# Fitting an antibody to a BON domain-containing protein

How can an antibody hold both an extended loop and a helical surface where hydrocarbon lies beside charge? The loop offers backbone hydrogen bonds, while the helices present nonpolar side chains among lysines and aspartates that are costly to strip of water. A BON domain-containing protein from a Burkholderiales bacterium poses this problem. Structure-based predictions, not experiments, provide every structure and binding effect described here.

Target sequence: MNQANQLTPTPQKLREIANDIAKEAGISPGQVTIQANGNGGYTATVGGVSHSGSLKEVTDWARAEARRLAEESRSDDYGPGGM

Starting antibody Fv: VH: QVQLVQSGAEVKKPGSSVKVSCKASGGNFDDYEIGWVRQAPGQGLEWVGSVLVYFNIKNYARKFQGRVTITADKSSNIAYMELTSLRFEDTAVYYCARAKWIYIEENDNFVVSSYDVWGQGTTVTVSS VL: QSALTQPPSASGSPGQSVTISCTGTYNDVRRYNYVSWYQQHAGKVPKLMIFEDSKRPSGVPDRFSGSKSGNTASLTVSGLQAEDEADYYCSSLLTSDGSWVFGGGTKLTVL

The predicted pose of the binder on its target:
Amino acid sequence: MNQANQLTPTPQKLREIANDIAKEAGISPGQVTIQANGNGGYTATVGGVSHSGSLKEVTDWARAEARRLAEESRSDDYGPGGM
Amino acid sequence: QVQLVQSGAEVKKPGSSVKVSCKASGGNFDDYEIGWVRQAPGQGLEWVGSVLVYFNIKNYARKFQGRVTITADKSSNIAYMELTSLRFEDTAVYYCARAKWIYIEENDNFVVSSYDVWGQGTTVTVSS
Amino acid sequence: QSALTQPPSASGSPGQSVTISCTGTYNDVRRYNYVSWYQQHAGKVPKLMIFEDSKRPSGVPDRFSGSKSGNTASLTVSGLQAEDEADYYCSSLLTSDGSWVFGGGTKLTVL
């Protein structure tokens, strides 16, 4: 297999992806992490919930989960009991 | 059909900043790396940096590290390059260009192709 | 500073072949260091002529050919025509950090 021009994600690049996801969703830095899982795949964690798969798969999942978490936080802020 | 259209010429003073835009039309913006290449008068092409749009992965030439910020707005299909602390030697035409990338499921690597579509260029003049 | 070295100029007469060299290092990722070639006419934007060492994009005439041996890539223009007068740049991706580098460029003159 020709592997010319192939780039491998570094831990720093994984942190950049995770930080961007948090920023886009408007949630706290550190609520999103992405790490290589040692088995040729990746694990993303958002607000304590994790998902594993390919880098593309966990990135898509984390974006969706971060948006969901952000929406839940806004609903709590507007609730009568939470004022 | 595929185009990269850049913002207009800028005249800036030393020490100021410039932000050049690059709007992509045609194709899927997420499929590309957007690179920035400059050319000073009478000089060659110099790579400034890039953003891999889908993952928002950024790379900068060492010479520009700390002075350049490259971003992409997926909702508008616009990439930006901001260069700060401008010097007279930053006078150049700044091009954006795109390269297709492919995700390799087998090893989670990226294959990045060559810059096959170029913007028209944005002239930035740094003058007192 | 460029990691890809090109001669500053090259010339040939119409109908001849001209070869432009591009010499670099492969210290980071030797077999993964594809070379691209760009043509730029005066006052125009660059155009991709060769990618992946030897492949031509659609619309590029087959008299443009690319090759690579060791740490030297070559662009050969056969059947030289007046419109081939332009600047030519090689470029390569440094796969260790995802940065592109360009050669210093070669001004091709058609005599």

Numbering runs sequentially along each chain, rather than by an antibody scheme. Each candidate is compared with the parent, the best design so far.

## Heavy Ile57→Asp / heavy Phe110→Glu / light Tyr32→Pro

Heavy Ile57 rests against target Lys13 and Ile17. Heavy Phe110 contacts target Leu7, Pro9 and Leu55, pairing backbones with Leu7, while light Tyr32 pairs with the backbone of target Asn5.

Computed binding goes down sharply, and no reliable pose emerges. Carboxylates near hydrocarbon and proline's missing backbone NH are both plausible causes.

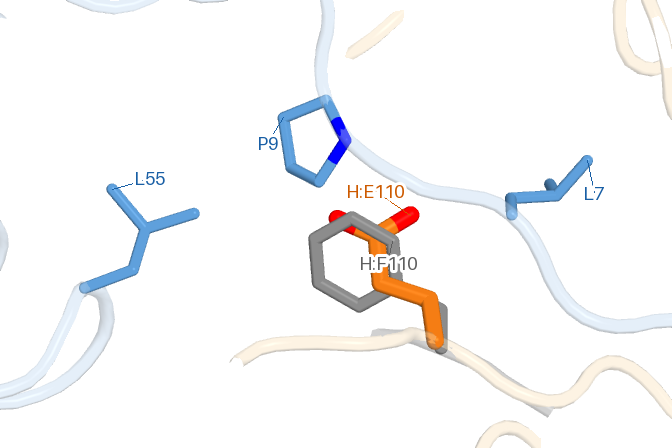
Heavy Phe110→Glu beside target Leu7, Pro9 and Leu55, with the old side chain gray, the new one orange and target residues blue. These views use one predicted model apiece and draw its polar contacts as dashes; a bond that most other predictions lack is treated as absent in the text.

## Heavy Tyr103→Asp

In CDR-H3, heavy Tyr103 lies against target Ser54, Leu55 and Lys56 and hydrogen-bonds to the Leu55 backbone.

Predicted affinity increases, making this the parent. Asp103 keeps only the Lys56 contact, and heavy Trp101 now meets that lysine too. A small acid probably suits the nearby positive charge, although neighboring contacts also shift.

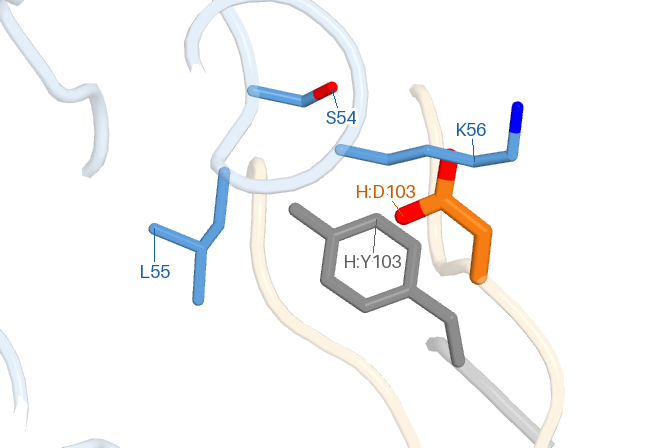
Heavy Tyr103→Asp with target Ser54, Leu55 and Lys56.

## Heavy Phe110→Ile / heavy Val112→Leu / light Thr95→Asn

Heavy Phe110 and Val112 both touch target Leu7 and bond to the loop backbone, at Leu7 and Asn5 respectively. Light Thr95 has no persistent contact in this parent.

The trio is predicted to stabilize the complex and is carried forward. The backbone bonds survive, Ile110 gives up target Pro9 and Leu55, and Asn95 finds no steady partner. Heavy Asp108 no longer sits near target Glu57, possibly easing repulsion, but no single swap can be credited.

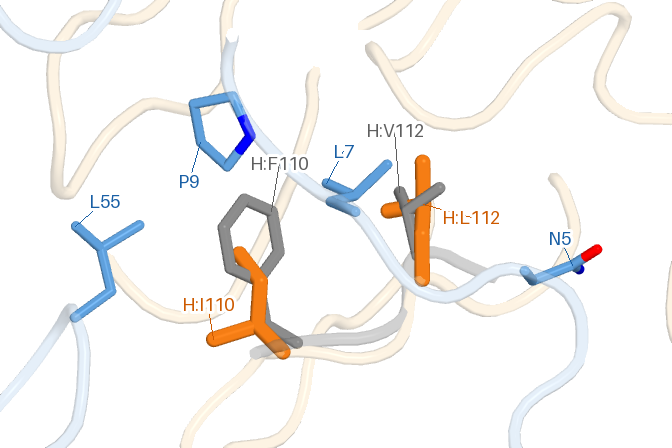
Heavy Phe110→Ile / Val112→Leu with target Asn5, Leu7, Pro9 and Leu55.

## Light Tyr34→Arg / light Leu93→Ile

Light Tyr34 covers target Ala4 and Asn5, and light Leu93 also touches Asn5.

The predicted effect is negative, so the parent stays. Arg34 reaches the target Gln3 backbone and Ile93 still meets Asn5. However, heavy Asp108 loses its backbone bond to target Leu55 and heavy Glu105 approaches target Glu57, which may outweigh the gain.

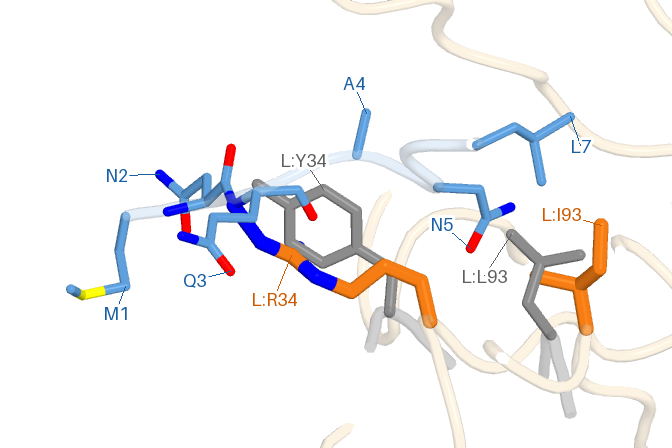
Light Tyr34→Arg / Leu93→Ile along target Gln3, Ala4, Asn5 and Leu7.

## Heavy Asn56→Ile / heavy Asn109→Trp

Both asparagines form hydrogen bonds, heavy Asn56 with target Asp20 and heavy Asn109 with target Tyr42.

This pair is predicted to impair binding and is dropped. Ile56 only grazes Asp20, while Trp109 lies against target Gln6 and Thr8. The added nonpolar surface apparently fails to repay the lost bonds.

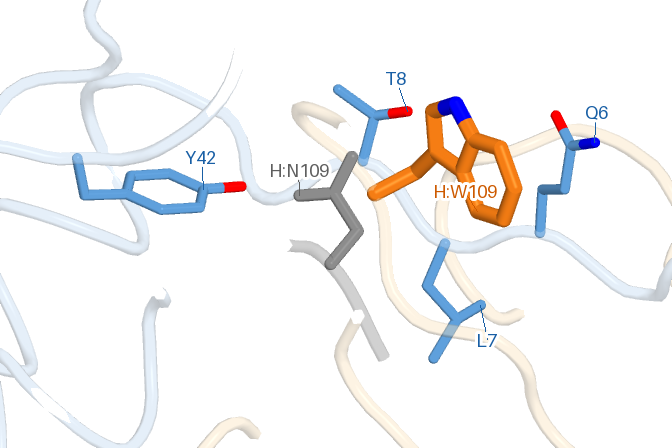
Heavy Asn109→Trp among target Gln6, Leu7, Thr8 and Tyr42.

## Heavy Tyr54→Arg / heavy Asp103→Glu / heavy Asn109→Leu

Heavy Tyr54 leans on target Lys56 and Thr59 and hydrogen-bonds to Asp60 and, through its backbone, Arg63. Heavy Asp103 bonds to target Ser54, and heavy Asn109 to target Tyr42.

Predicted affinity decreases steeply, leaving no trustworthy structure. Arginine might be repelled by target Lys56 and Arg63, though all three swaps disturb hydrogen-bonding groups.

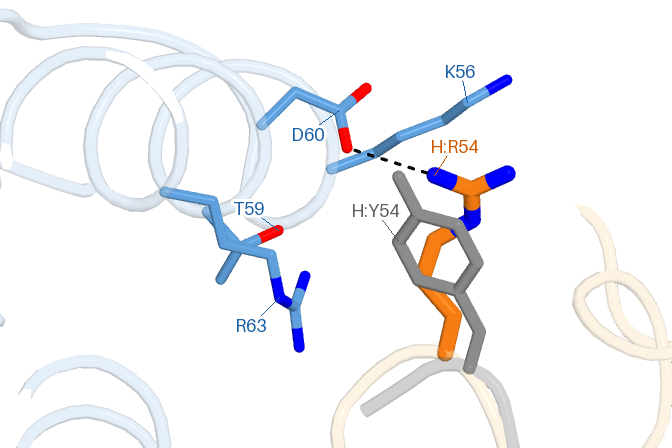
Heavy Tyr54→Arg near target Lys56, Thr59, Asp60 and Arg63.

## Light Tyr34→Lys

Light Tyr34, in CDR-L1, sits against target Ala4 and Asn5.

Computed binding is essentially unchanged, and the parent remains. Lys34 keeps both contacts and bonds to Asn5 through its backbone. Lysine's methylene groups can evidently stand in for the ring.

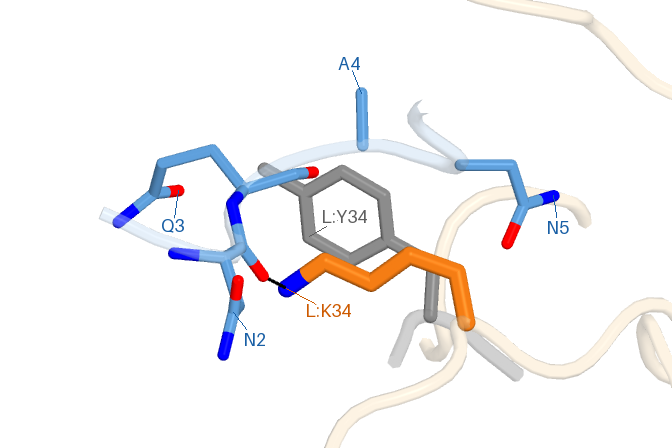
Light Tyr34→Lys beside target Asn2, Gln3, Ala4 and Asn5.

## Heavy Ile110→Arg / light Tyr34→Phe / light Gly98→Thr

Heavy Ile110 holds target Leu7 by side chain and backbone. Light Tyr34 contacts target Ala4 and Asn5, and light Gly98 just brushes Leu7.

The combination is predicted to destabilize the complex severely and cannot be placed with confidence. Charge beside Leu7 is a reasonable suspect, as is crowding from Thr98.

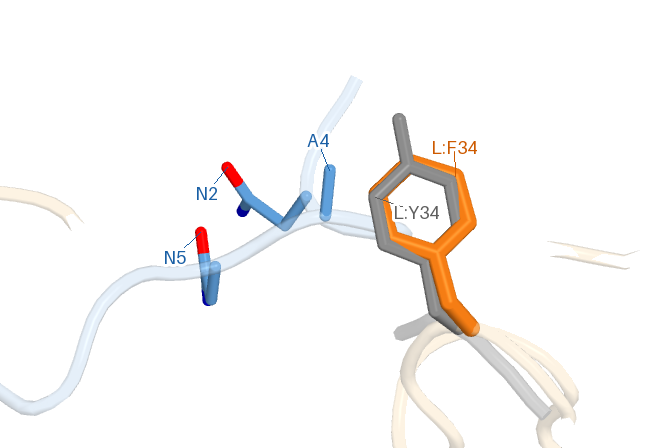
Light Tyr34→Phe with target Asn2, Ala4 and Asn5.

## Heavy Phe55→Tyr / heavy Val111→Ser / light Ser96→Thr

Heavy Phe55 nestles among target Ile17, Leu55, Lys56 and Thr59. Heavy Val111 touches target Asn5 and Gln6, while light Ser96 pairs backbones with target Thr8.

The predicted effect is strongly negative, and the pose is unresolved. Adding hydroxyls at two nonpolar contacts may be costly, but the swaps cannot be separated here.

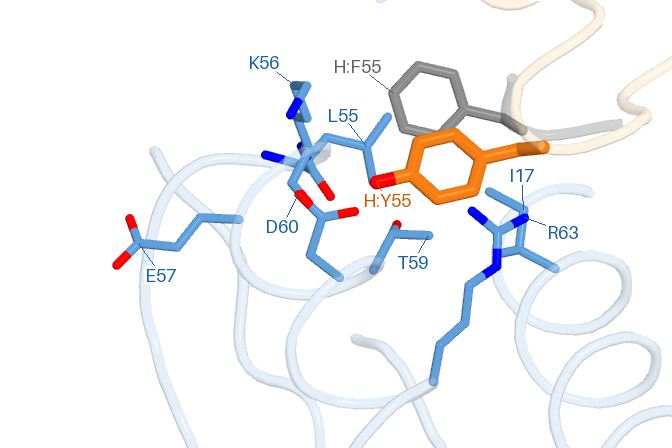
Heavy Phe55→Tyr, overlaid on the parent's pose, near target Ile17, Leu55, Lys56 and Thr59.

## Heavy Asp103→Gly / heavy Val111→Pro / light Tyr32→Ser

Heavy Asp103 bonds to target Ser54, heavy Val111 meets target Asn5 and Gln6, and light Tyr32 skims target Gln3 through Asn5.

Computed binding goes far down, with no dependable geometry. Glycine loosens a backbone and proline restricts it, so together they could distort CDR-H3.

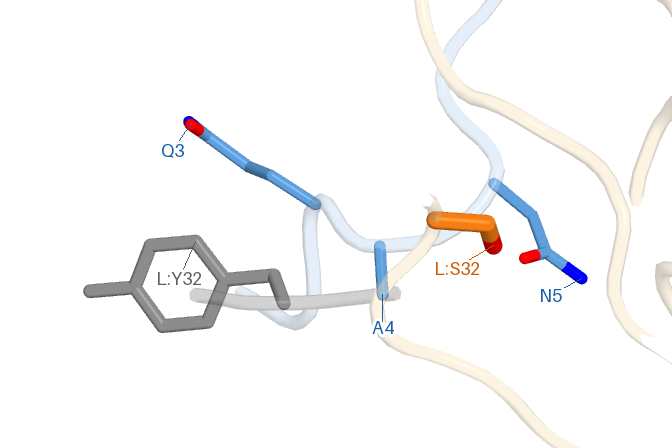
Light Tyr32→Ser, overlaid on the parent's pose, beside target Gln3, Ala4 and Asn5.

## Heavy Phe55→Arg / light Tyr34→Asn

Heavy Phe55 occupies the patch around target Ile17 and Leu55, and light Tyr34 borders target Ala4 and Asn5.

These swaps are predicted to impair binding greatly, and no credible complex forms. Since light position 34 tolerates lysine, suspicion falls more on burying arginine beside target Lys56, though Asn34 may contribute.

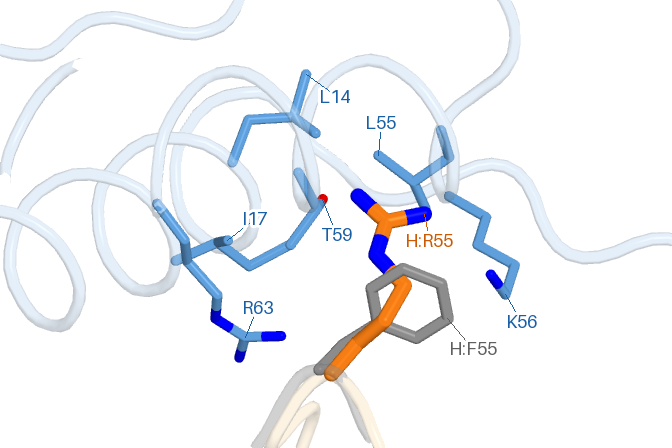
Heavy Phe55→Arg, overlaid on the parent's pose, among target Leu14, Ile17, Leu55 and Lys56.

## Light Ser96→Asp

Light Ser96, in CDR-L3, makes a backbone hydrogen bond with target Thr8.

The predicted effect is neutral, so serine stays. Asp96 has no lasting contact, while light Asn33 gains one with target Asn5. The Thr8 bond seems dispensable.

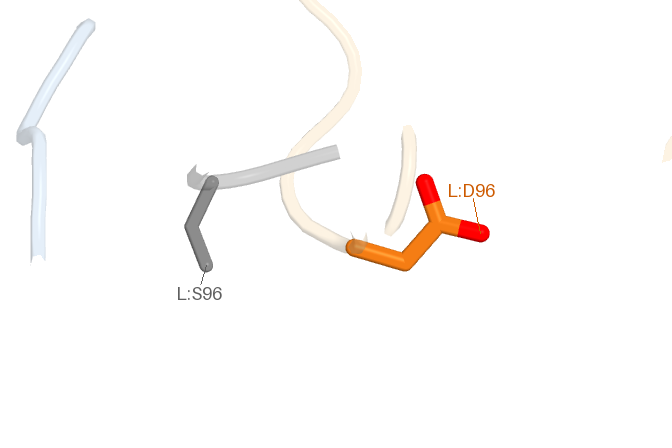
Light Ser96→Asp, with the parent overlaid on the new pose and no target residue near enough to draw.

## Heavy Ile57→Leu / light Leu93→Phe

Heavy Ile57 touches target Pro9, Lys13 and Ile17, and light Leu93 touches target Asn5.

The pair is predicted to improve binding and becomes the parent. Leu57 now bridges target Leu7 and Lys13, and Phe93 keeps the Asn5 contact. Heavy Asp108 and light Asn33 gain bonds to the target backbone at Gly41 and Asn5, respectively. Either swap may help seat the loop.

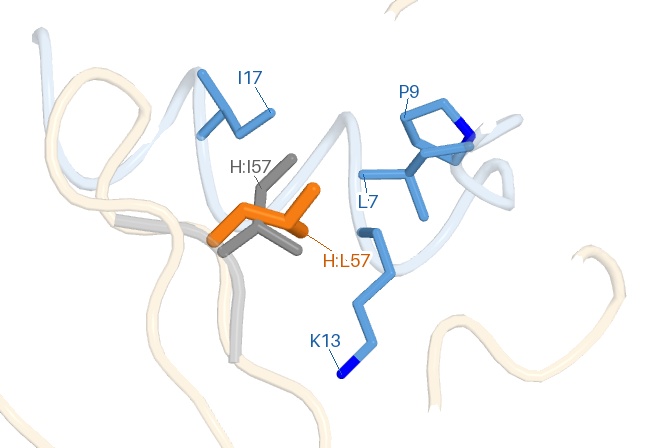
Heavy Ile57→Leu with target Leu7, Pro9, Lys13 and Ile17.

## Heavy Leu57→Phe / heavy Asp103→Val / light Asn95→Gly

Heavy Leu57 spans target Leu7 and Lys13, and heavy Asp103 engages target Ser54 and Lys56. In this parent, light Asn95 bonds to the target Gln6 backbone.

Predicted affinity decreases greatly, and the candidate is set aside. Phe57 adds contacts with target Pro9 and Ile17, but heavy Phe55 loses Ile17. Val103 and Gly95 hardly reach the target. Lost polar bonds and competition between the rings could both matter.

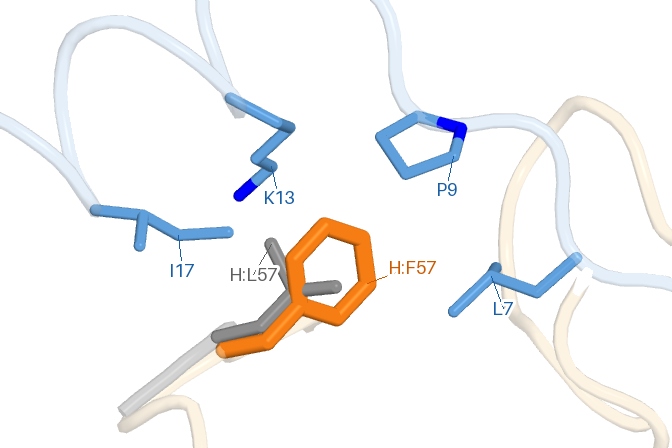
Heavy Leu57→Phe against target Leu7, Pro9, Lys13 and Ile17.

## Heavy Phe55→Tyr

Heavy Phe55 sits against target Ile17, Leu55, Lys56 and Thr59.

Computed binding goes down, so phenylalanine remains. Tyr55 retains those contacts and even bonds to the Lys56 backbone. That bond probably does not repay the cost of stripping water from the hydroxyl.

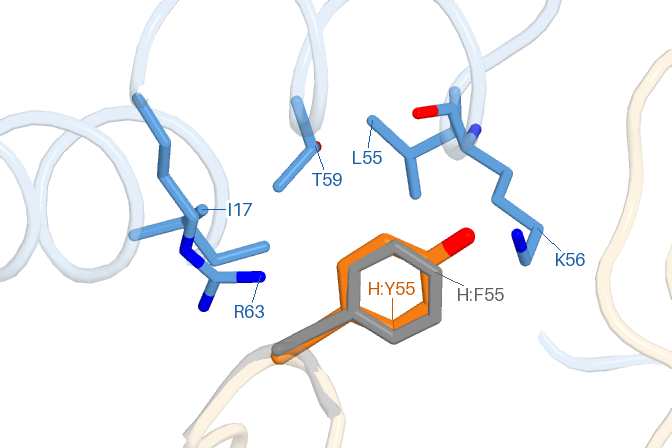
Heavy Phe55→Tyr with target Ile17, Leu55, Lys56, Thr59 and Arg63.

## The resulting design

The best design carries heavy Ile57→Leu / Tyr103→Asp / Phe110→Ile / Val112→Leu and light Leu93→Phe / Thr95→Asn. It is predicted to bind far better than the start, with a confidently modelled interface.

Final sequences: VH: QVQLVQSGAEVKKPGSSVKVSCKASGGNFDDYEIGWVRQAPGQGLEWVGSVLVYFNLKNYARKFQGRVTITADKSSNIAYMELTSLRFEDTAVYYCARAKWIDIEENDNIVLSSYDVWGQGTTVTVSS VL: QSALTQPPSASGSPGQSVTISCTGTYNDVRRYNYVSWYQQHAGKVPKLMIFEDSKRPSGVPDRFSGSKSGNTASLTVSGLQAEDEADYYCSSFLNSDGSWVFGGGTKLTVL

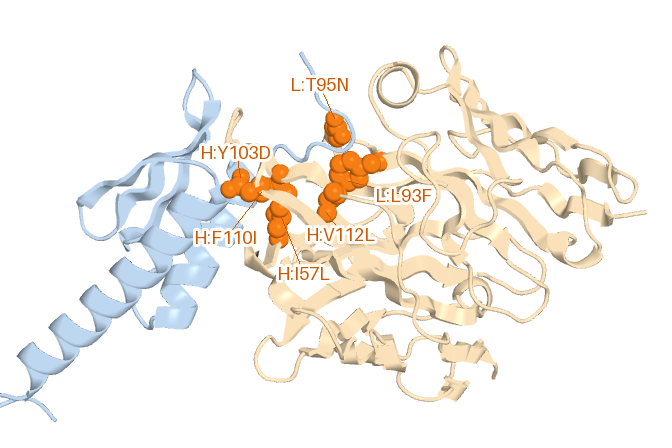
The final complex, with the target pale blue, the antibody pale orange and changed side chains as orange spheres.

## What this target wants

On the helices, the predictions favor phenylalanine at heavy 55 and an aliphatic residue at heavy 57. Polar groups surround them, with heavy Tyr54 bonding to target Asp60 and heavy Asn56 to target Asp20. Heavy 103 does well with a short acid beside target Ser54 and Lys56.

Along the target loop, the favored design uses aliphatic residues at heavy 110 and 112, whose backbones pair with target Leu7 and Asn5. Light Phe93 and Asn95 meet target Asn5 and Gln6, while light 34 and 96 allow some variation.

The predictions argue most directly against a hydroxyl on the heavy 55 ring. Charge at heavy 55, 57 or 110, proline near the backbone pairing, and removal of the polar side chains at heavy 56 or 103 also look unfavorable, though that evidence comes only from combined swaps.